Reading a minibinder's interface with a bacterial ABC transporter ATP-binding protein

The starting design is a 64-residue minibinder with four helices, modelled against loops and helices of its target, a bacterial ABC transporter ATP-binding protein.

Starting design: MTKFEIFVEVVMEYKDRIGEEEAVKKMVEKLEARGFNKEFLFLFLGADTKPMAERIIKMYRAEQ

Target: MSHHIVELKDVTYTYPDQTEALRGLSVRITHGESVAIVGANGSGKTTLLSHLIGVLFPTSGSINIGGYPVTKKTLPHVRRAVGMVFQNSDDQLFMPTVYDDVAFGPLNLGLPPEEVDARVIASLTTVGALHLKDRTPYRLSGGQKRSVAIATVLAMDPCILVMDEPTAGLDPAARRQLINLLKTFEHTKIIATHDLDLVLDLCARTVVLSAGTVIADGPTLDIFNNEELLNKAHLEKPFRMQGCPICHPPKR

Co-folded model of the target and the binder:
Amino acid sequence: MSHHIVELKDVTYTYPDQTEALRGLSVRITHGESVAIVGANGSGKTTLLSHLIGVLFPTSGSINIGGYPVTKKTLPHVRRAVGMVFQNSDDQLFMPTVYDDVAFGPLNLGLPPEEVDARVIASLTTVGALHLKDRTPYRLSGGQKRSVAIATVLAMDPCILVMDEPTAGLDPAARRQLINLLKTFEHTKIIATHDLDLVLDLCARTVVLSAGTVIADGPTLDIFNNEELLNKAHLEKPFRMQGCPICHPPKR
Amino acid sequence: MTKFEIFVEVVMEYKDRIGEEEAVKKMVEKLEARGFNKEFLFLFLGADTKPMAERIIKMYRAEQ
Repeated sequence: MSHHIVELKDVTYTYPDQTEALRGLSVRITHGESVAIVGANGSGKTTLLSHLIGVLFPTSGSINIGGYPVTKKTLPHVRRAVGMVFQNSDDQLFMPTVYDDVAFGPLNLGLPPEEVDARVIASLTTVGALHLKDRTPYRLSGGQKRSVAIATVLAMDPCILVMDEPTAGLDPAARRQLINLLKTFEHTKIIATHDLDLVLDLCARTVVLSAGTVIADGPTLDIFNNEELLNKAHLEKPFRMQGCPICHPPKR
Repeated sequence: MTKFEIFVEVVMEYKDRIGEEEAVKKMVEKLEARGFNKEFLFLFLGADTKPMAERIIKMYRAEQ
């Protein structure tokens, strides 16, 4: 995992119902980049993320993650390299306590009990959720669940974080706390979202998907200042860039 | 039943067949029908699920 590179070359994917969800997608993401994947519903964002975690395999083309081609034989390596934070935290939290959910991955790595404990404590401390360790996950608020879900991923020490709509369903305070937390992470980050103000805060690079292809890939500010491109992708500028007094306050 | 108890129940049904692709496929189908996310299950219940299942069972028994 020393290279921490994600590379898709001419990836196509056709579902069993013959829907062509990816139609020749190429992208290369290198160590330490924070990259947003944006696009309208149906543009291929979910299908792309499913390929990055090895759930789906290309109909044609290739994917390499951390120096490993993504295949059935290499899934153990891919799963160690890539940590996935699902949009719905209830999809990845199922153990009796928060501690148990965070401990689950490290236990499956075969780590000694004292190291498992240290990882759980460190990961929960990082996300500000150590005080929740004995709580039942389903009784947590949406923001607390999101923080715990992130801790379960951090405890695996992945090289690459993949996040599906990480701010969805969060109230404004929880959203701000999450954004501030993610800013402190040194991981390569791949964030699929329609929350373009989040992208301004976290991602220097943006990849725009439309109809299963990459139609733009470049500096986030250049992408968001290109009105013709945004219209083509069925996107609007982030709220903060529309001349709103909140996003672009008048000079004093 | 909690999601953890459901998970243990299904894993125990297939404990002697863990590592067989057909058994993993059936486990995924049963868990999905009980409300689990299929993509999460694929990350979790890959071809080498026996050691992971044994650990979950140990954790459940230790908490009894």

The binder's Lys3, Phe7, Phe36 and Phe40 gather around Phe94 on a target loop, while its Phe4 lies against the neighbouring Met95 and Pro96. Binder helix 3 covers the target's Ile53, Val55 and Phe86, and helix 4 meets the target's Asp100, Phe104, Leu107 and Asn108. All structures and outcomes here are computed predictions, untested by experiment. The starting design serves as the first running best.

1. Following E39K, how does the binder compare with the running best? Prediction: it binds comparably. Glu39, in binder helix 3, rests against target Val55 and Phe86. Lysine keeps both contacts, reaches target Ile53 and hydrogen-bonds to target Ser50, while contacts elsewhere are both gained and lost. The carbon stretch that both side chains share may matter more here than charge. Glu39 stays.

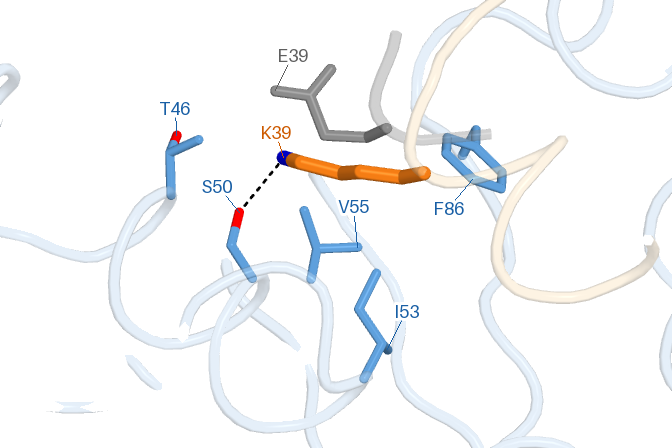
E39K beside target Ser50, Ile53, Val55 and Phe86, with the old side chain gray, the new one orange and the target's residues blue. Dashes in these pictures mark polar contacts in a single prediction; the text counts only contacts that most of the models share.

2. Does the F40T variant bind the target less well than the running best? Prediction: yes, less well. Phe40, in binder helix 3, sits among target Phe86, Asp91, Gln92 and Phe94. The variant cannot be placed reliably, but a small, polar threonine probably leaves much of the ring's space unfilled. Phe40 is kept.

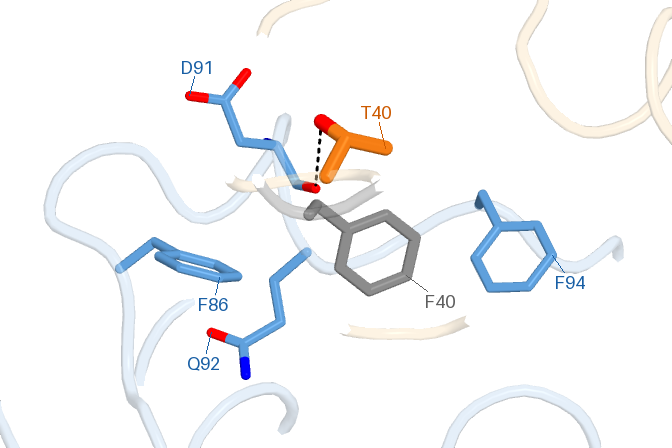
F40T among target Phe86, Asp91, Gln92 and Phe94.

3. Is K3H an upgrade? Prediction: no, a downgrade. Lys3, in binder helix 1, lies along target Phe94 and hydrogen-bonds to the backbone of target Asp90. How the variant sits is uncertain, but histidine, shorter and stiffer, may be unable to do both jobs. Lys3 remains.

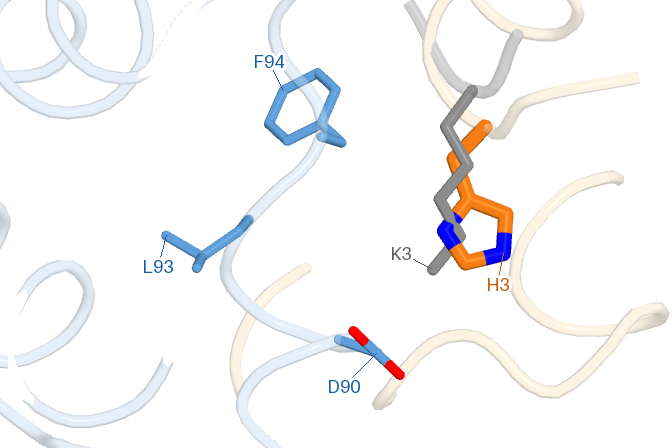
K3H with target Asp90, Leu93 and Phe94.

4. With F36W, how does binding compare with the running best? Prediction: it is worse. Phe36 reaches from a binder loop to target Phe94. Tryptophan is also aromatic, but its larger ring may crowd this cluster; there is no dependable model of the complex to check that against. The mutation is dropped.

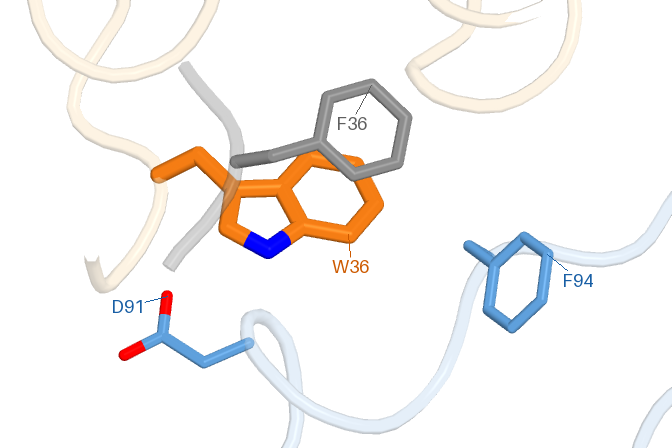
F36W near target Asp91 and Phe94.

5. Does the F42I+F44V variant bind less well than the running best? Prediction: no, it binds better. In binder helix 3, Ile42 keeps Phe42's contact with target Val55 but loses its backbone hydrogen bond to target Arg79. Val44 meets target Phe104, as Phe44 does, and binder Glu39 gains a hydrogen bond to target Ser50. Smaller hydrophobic side chains may let the helix settle more comfortably, though neither mutation can be credited alone. This variant becomes the running best.

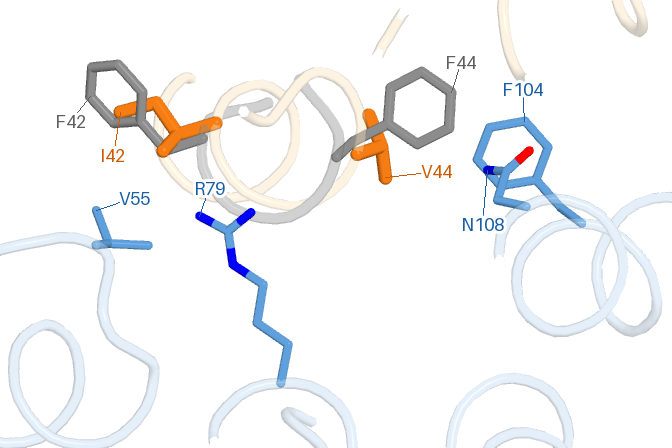
F42I+F44V with target Val55, Arg79, Phe104 and Asn108.

6. Is K3H+N37H an upgrade? Prediction: no, a large downgrade. Binder Lys3 engages target Asp90 and Phe94, while Asn37, in a binder loop, touches target Phe86 and hydrogen-bonds to target Asp91. The histidines' contacts cannot be established. K3H is unfavorable alone in variant 3, and disturbing a second polar anchor may add to the cost. Neither mutation is kept.

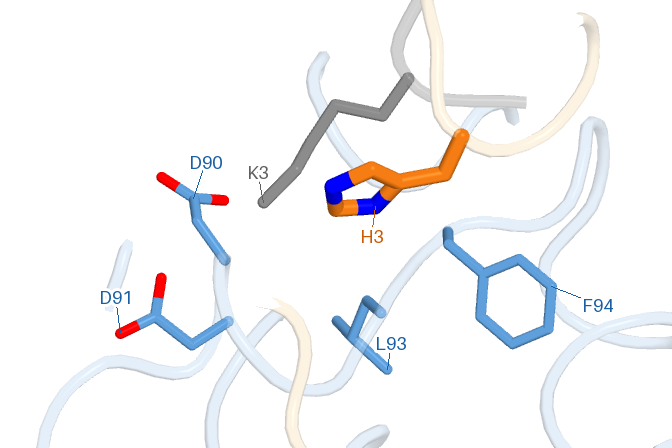
K3H near target Asp90, Asp91, Leu93 and Phe94.

7. Following E63R, how does the binder compare with the running best? Prediction: it binds better. Glu63, in binder helix 4, holds a negative charge close to the target's negative Asp100. Arginine forms a salt bridge with that aspartate and also leans on target Pro96. Turning repulsion into attraction is the likely benefit. E63R is carried forward.

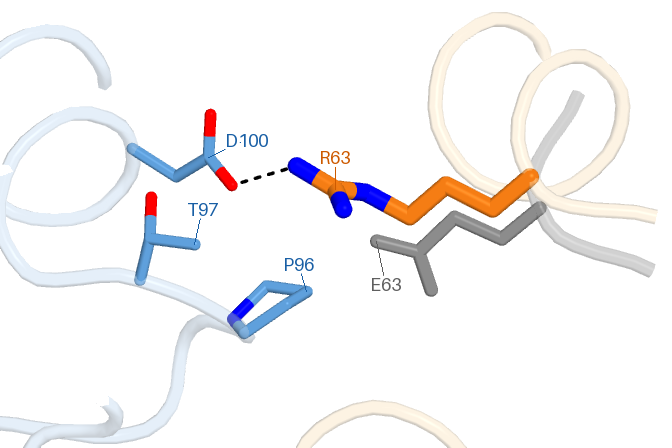
E63R with target Pro96, Thr97 and Asp100.

8. Does the F4R+F7N variant bind less well than the running best? Prediction: yes, far less well. In binder helix 1, Phe4 covers target Met95 and Pro96 and shares a backbone hydrogen bond with target Phe94, which binder Phe7 also touches. The variant has no trustworthy placement, but charged and polar replacements probably suit this greasy patch poorly. Their separate costs are unknown, and both phenylalanines stay.

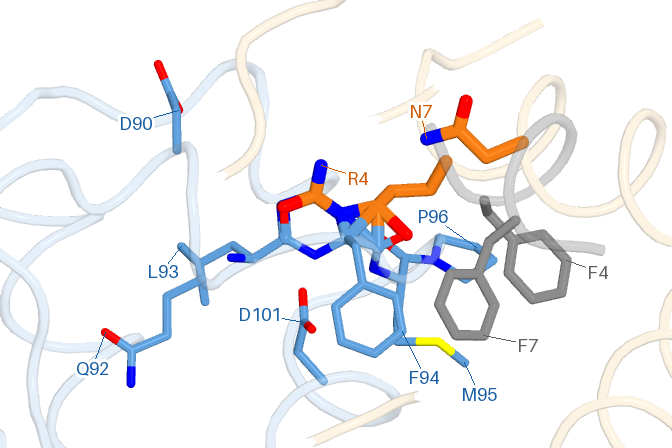
F4R+F7N with target residues including Phe94, Met95 and Pro96.

9. Is F4L+R63L an upgrade? Prediction: no, a steep downgrade. Binder Phe4 and Arg63 both touch target Pro96, with Phe4 also on target Met95 and Arg63 paired with target Asp100. The new contacts are uncertain, but leucine offers neither a broad ring nor a positive charge, and either loss or both could be responsible. The running best is unchanged.

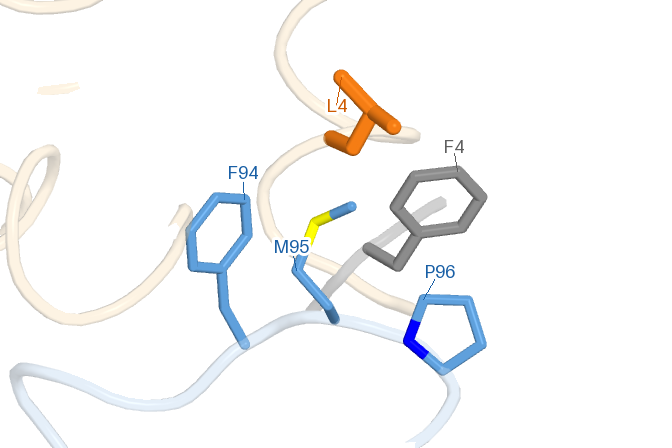
F4L with target Phe94, Met95 and Pro96, the variant overlaid on the earlier design's pose.

10. After F7W, how does binding compare with the running best? Prediction: it is worse. Tryptophan in binder helix 1 still meets target Phe94. Binder Phe40 gains contact with target Asp91, but binder Phe36 and Ile56 lose touch with target Phe94 and Met95, respectively. The bulkier ring may nudge its neighbours, though the contacts do not settle the cause. Phe7 is retained.

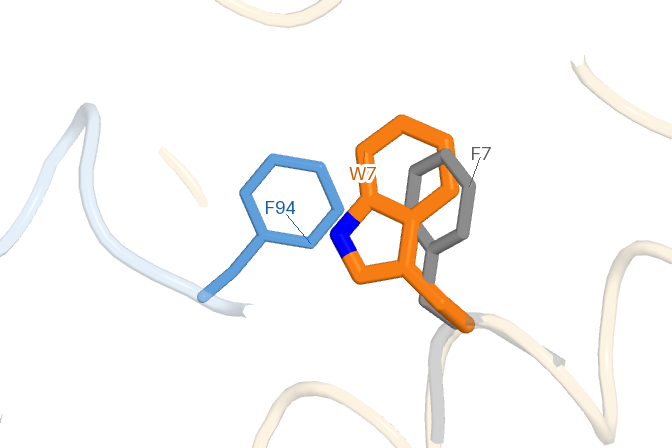
F7W beside target Phe94.

11. Does the D48L variant bind less well than the running best? Prediction: no, it binds far better. Asp48, in the binder loop after helix 3, has no consistent target contact, and leucine only grazes target Phe104 and Asn108. On either side, however, the backbones of binder Ala47 and Thr49 gain hydrogen bonds to target Asn108. Some other contacts go, including binder Phe36 against target Phe94 and binder Arg55's hydrogen bond to target Leu107. Leucine's own contacts seem too light to explain the gain; replacing a charged, water-seeking side chain may let the loop settle against the target. D48L joins the running best.

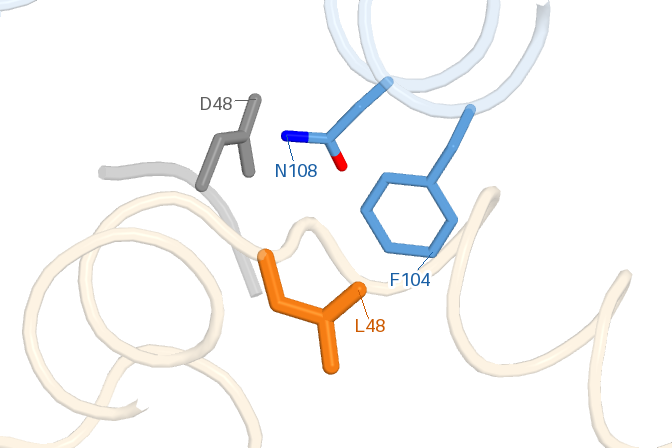
D48L near target Phe104 and Asn108, with the old binder overlaid on the new pose.

12. Is A47S an upgrade? Prediction: no, more of a sidegrade. At the end of binder helix 3, alanine and serine both hydrogen-bond to target Asn108 through the backbone, so the added hydroxyl appears to offer little. Ala47 stays.

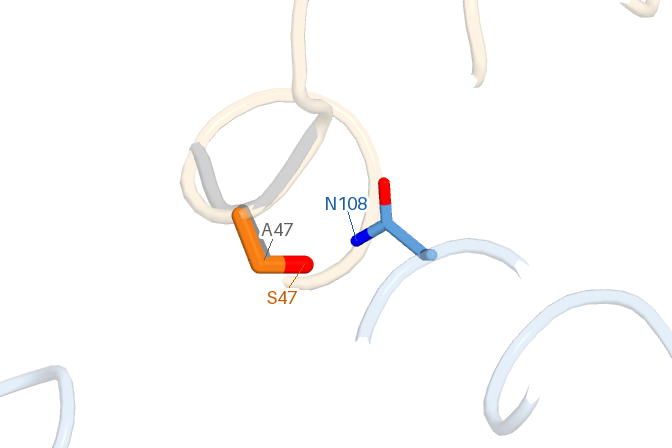
A47S beside target Asn108.

13. Following F4Y, how does the binder compare with the running best? Prediction: it binds comparably. Tyrosine in binder helix 1 preserves the backbone hydrogen bond with target Phe94 and the cover over target Met95 and Pro96. Either ring seems to serve, and Phe4 is kept.

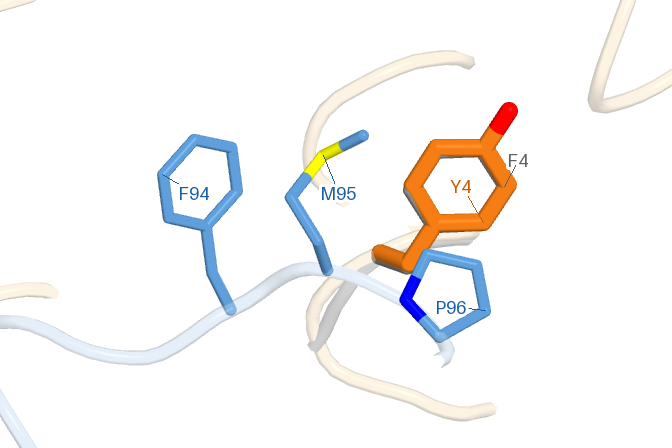
F4Y with target Phe94, Met95 and Pro96.

14. Does the F7Y variant bind less well than the running best? Prediction: no, just as well. Binder Tyr7 rests on target Phe94 as phenylalanine does. Taken with variant 10, this suggests room for a hydroxyl but less for a second ring. Phe7 remains.

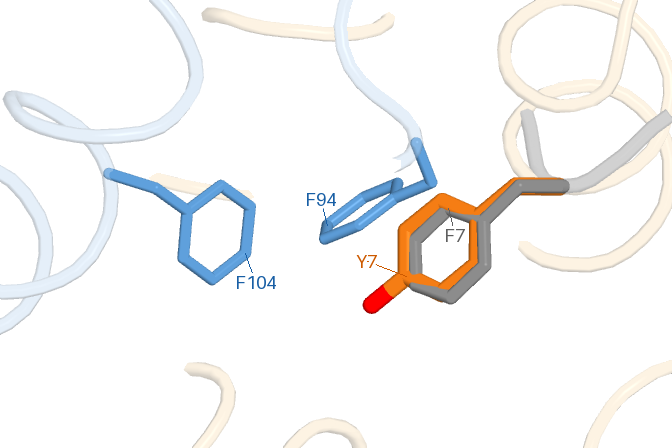
F7Y with target Phe94 and Phe104.

15. Is F4G+A47T an upgrade? Prediction: no, a downgrade. Binder Gly4 keeps the backbone hydrogen bond with target Phe94 but has no side chain to cover target Met95 and Pro96. Binder Thr47 keeps its backbone bond to target Asn108 and adds contact with target Arg79. The missing ring is a plausible cause, although neither mutation is tested alone. Both are dropped.

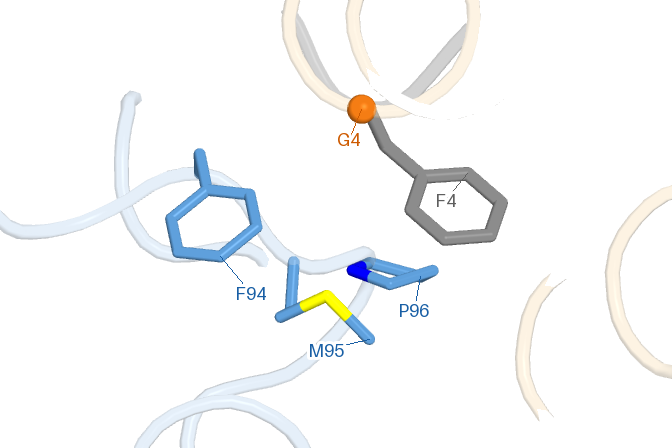
F4G beside target Phe94, Met95 and Pro96.

16. With R55I+I56L, how does binding compare with the running best? Prediction: it is comparable. In binder helix 4, Ile55 only brushes target Leu107, which Arg55 lies against. Leu56 sits more fully on target Met95 and Phe104 than Ile56 does, and binder Met59 gains contact with target Asp100. These shifts may offset each other. The pair is not carried forward.

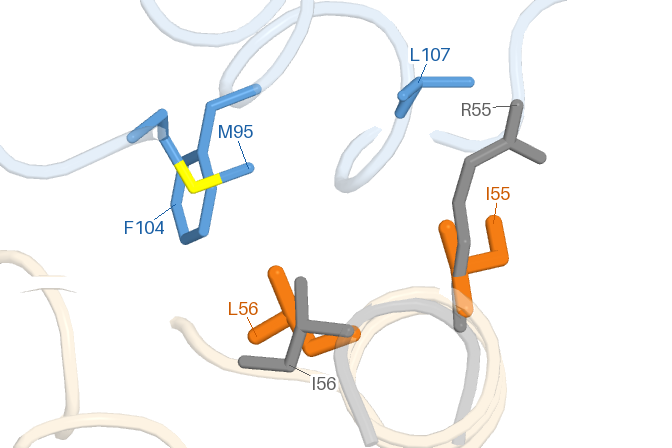
R55I+I56L with target Met95, Phe104 and Leu107.

The best design overall carries F42I+F44V+D48L+E63R. It is predicted to bind far better than the starting design, and its interface is modelled with confidence.

Final design: MTKFEIFVEVVMEYKDRIGEEEAVKKMVEKLEARGFNKEFLILVLGALTKPMAERIIKMYRARQ

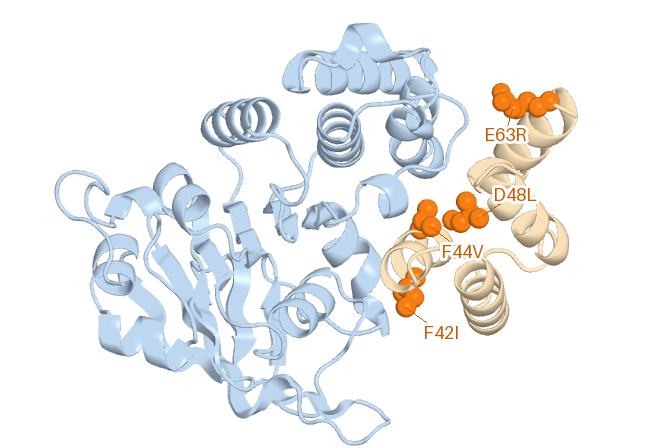
The whole final complex, with the target pale blue, the binder pale orange and the side chains that differ from the start as orange spheres.

The predictions favor aromatic side chains around the target's Phe94, Met95 and Pro96: phenylalanine or tyrosine at binder positions 4 and 7, and phenylalanine at 36 and 40. Beside them, binder Lys3 and Asn37 supply hydrogen bonds to target Asp90 and Asp91. Tryptophan at binder position 7 or 36, threonine at 40 and histidine at 3 are disfavored, as is every tested pair that removes the ring at 4.

Elsewhere on the binder, the predictions favor compact hydrophobic residues at 42 and 44, taken together, and leucine over aspartate at 48, with the flanking backbone bonded to target Asn108. Near target Asp100, they prefer arginine to glutamate at binder position 63, although the final model shows that arginine against target Pro96 without the salt bridge. Binder positions 39 and 47, and the 55 and 56 pair, accept some change with no predicted gain.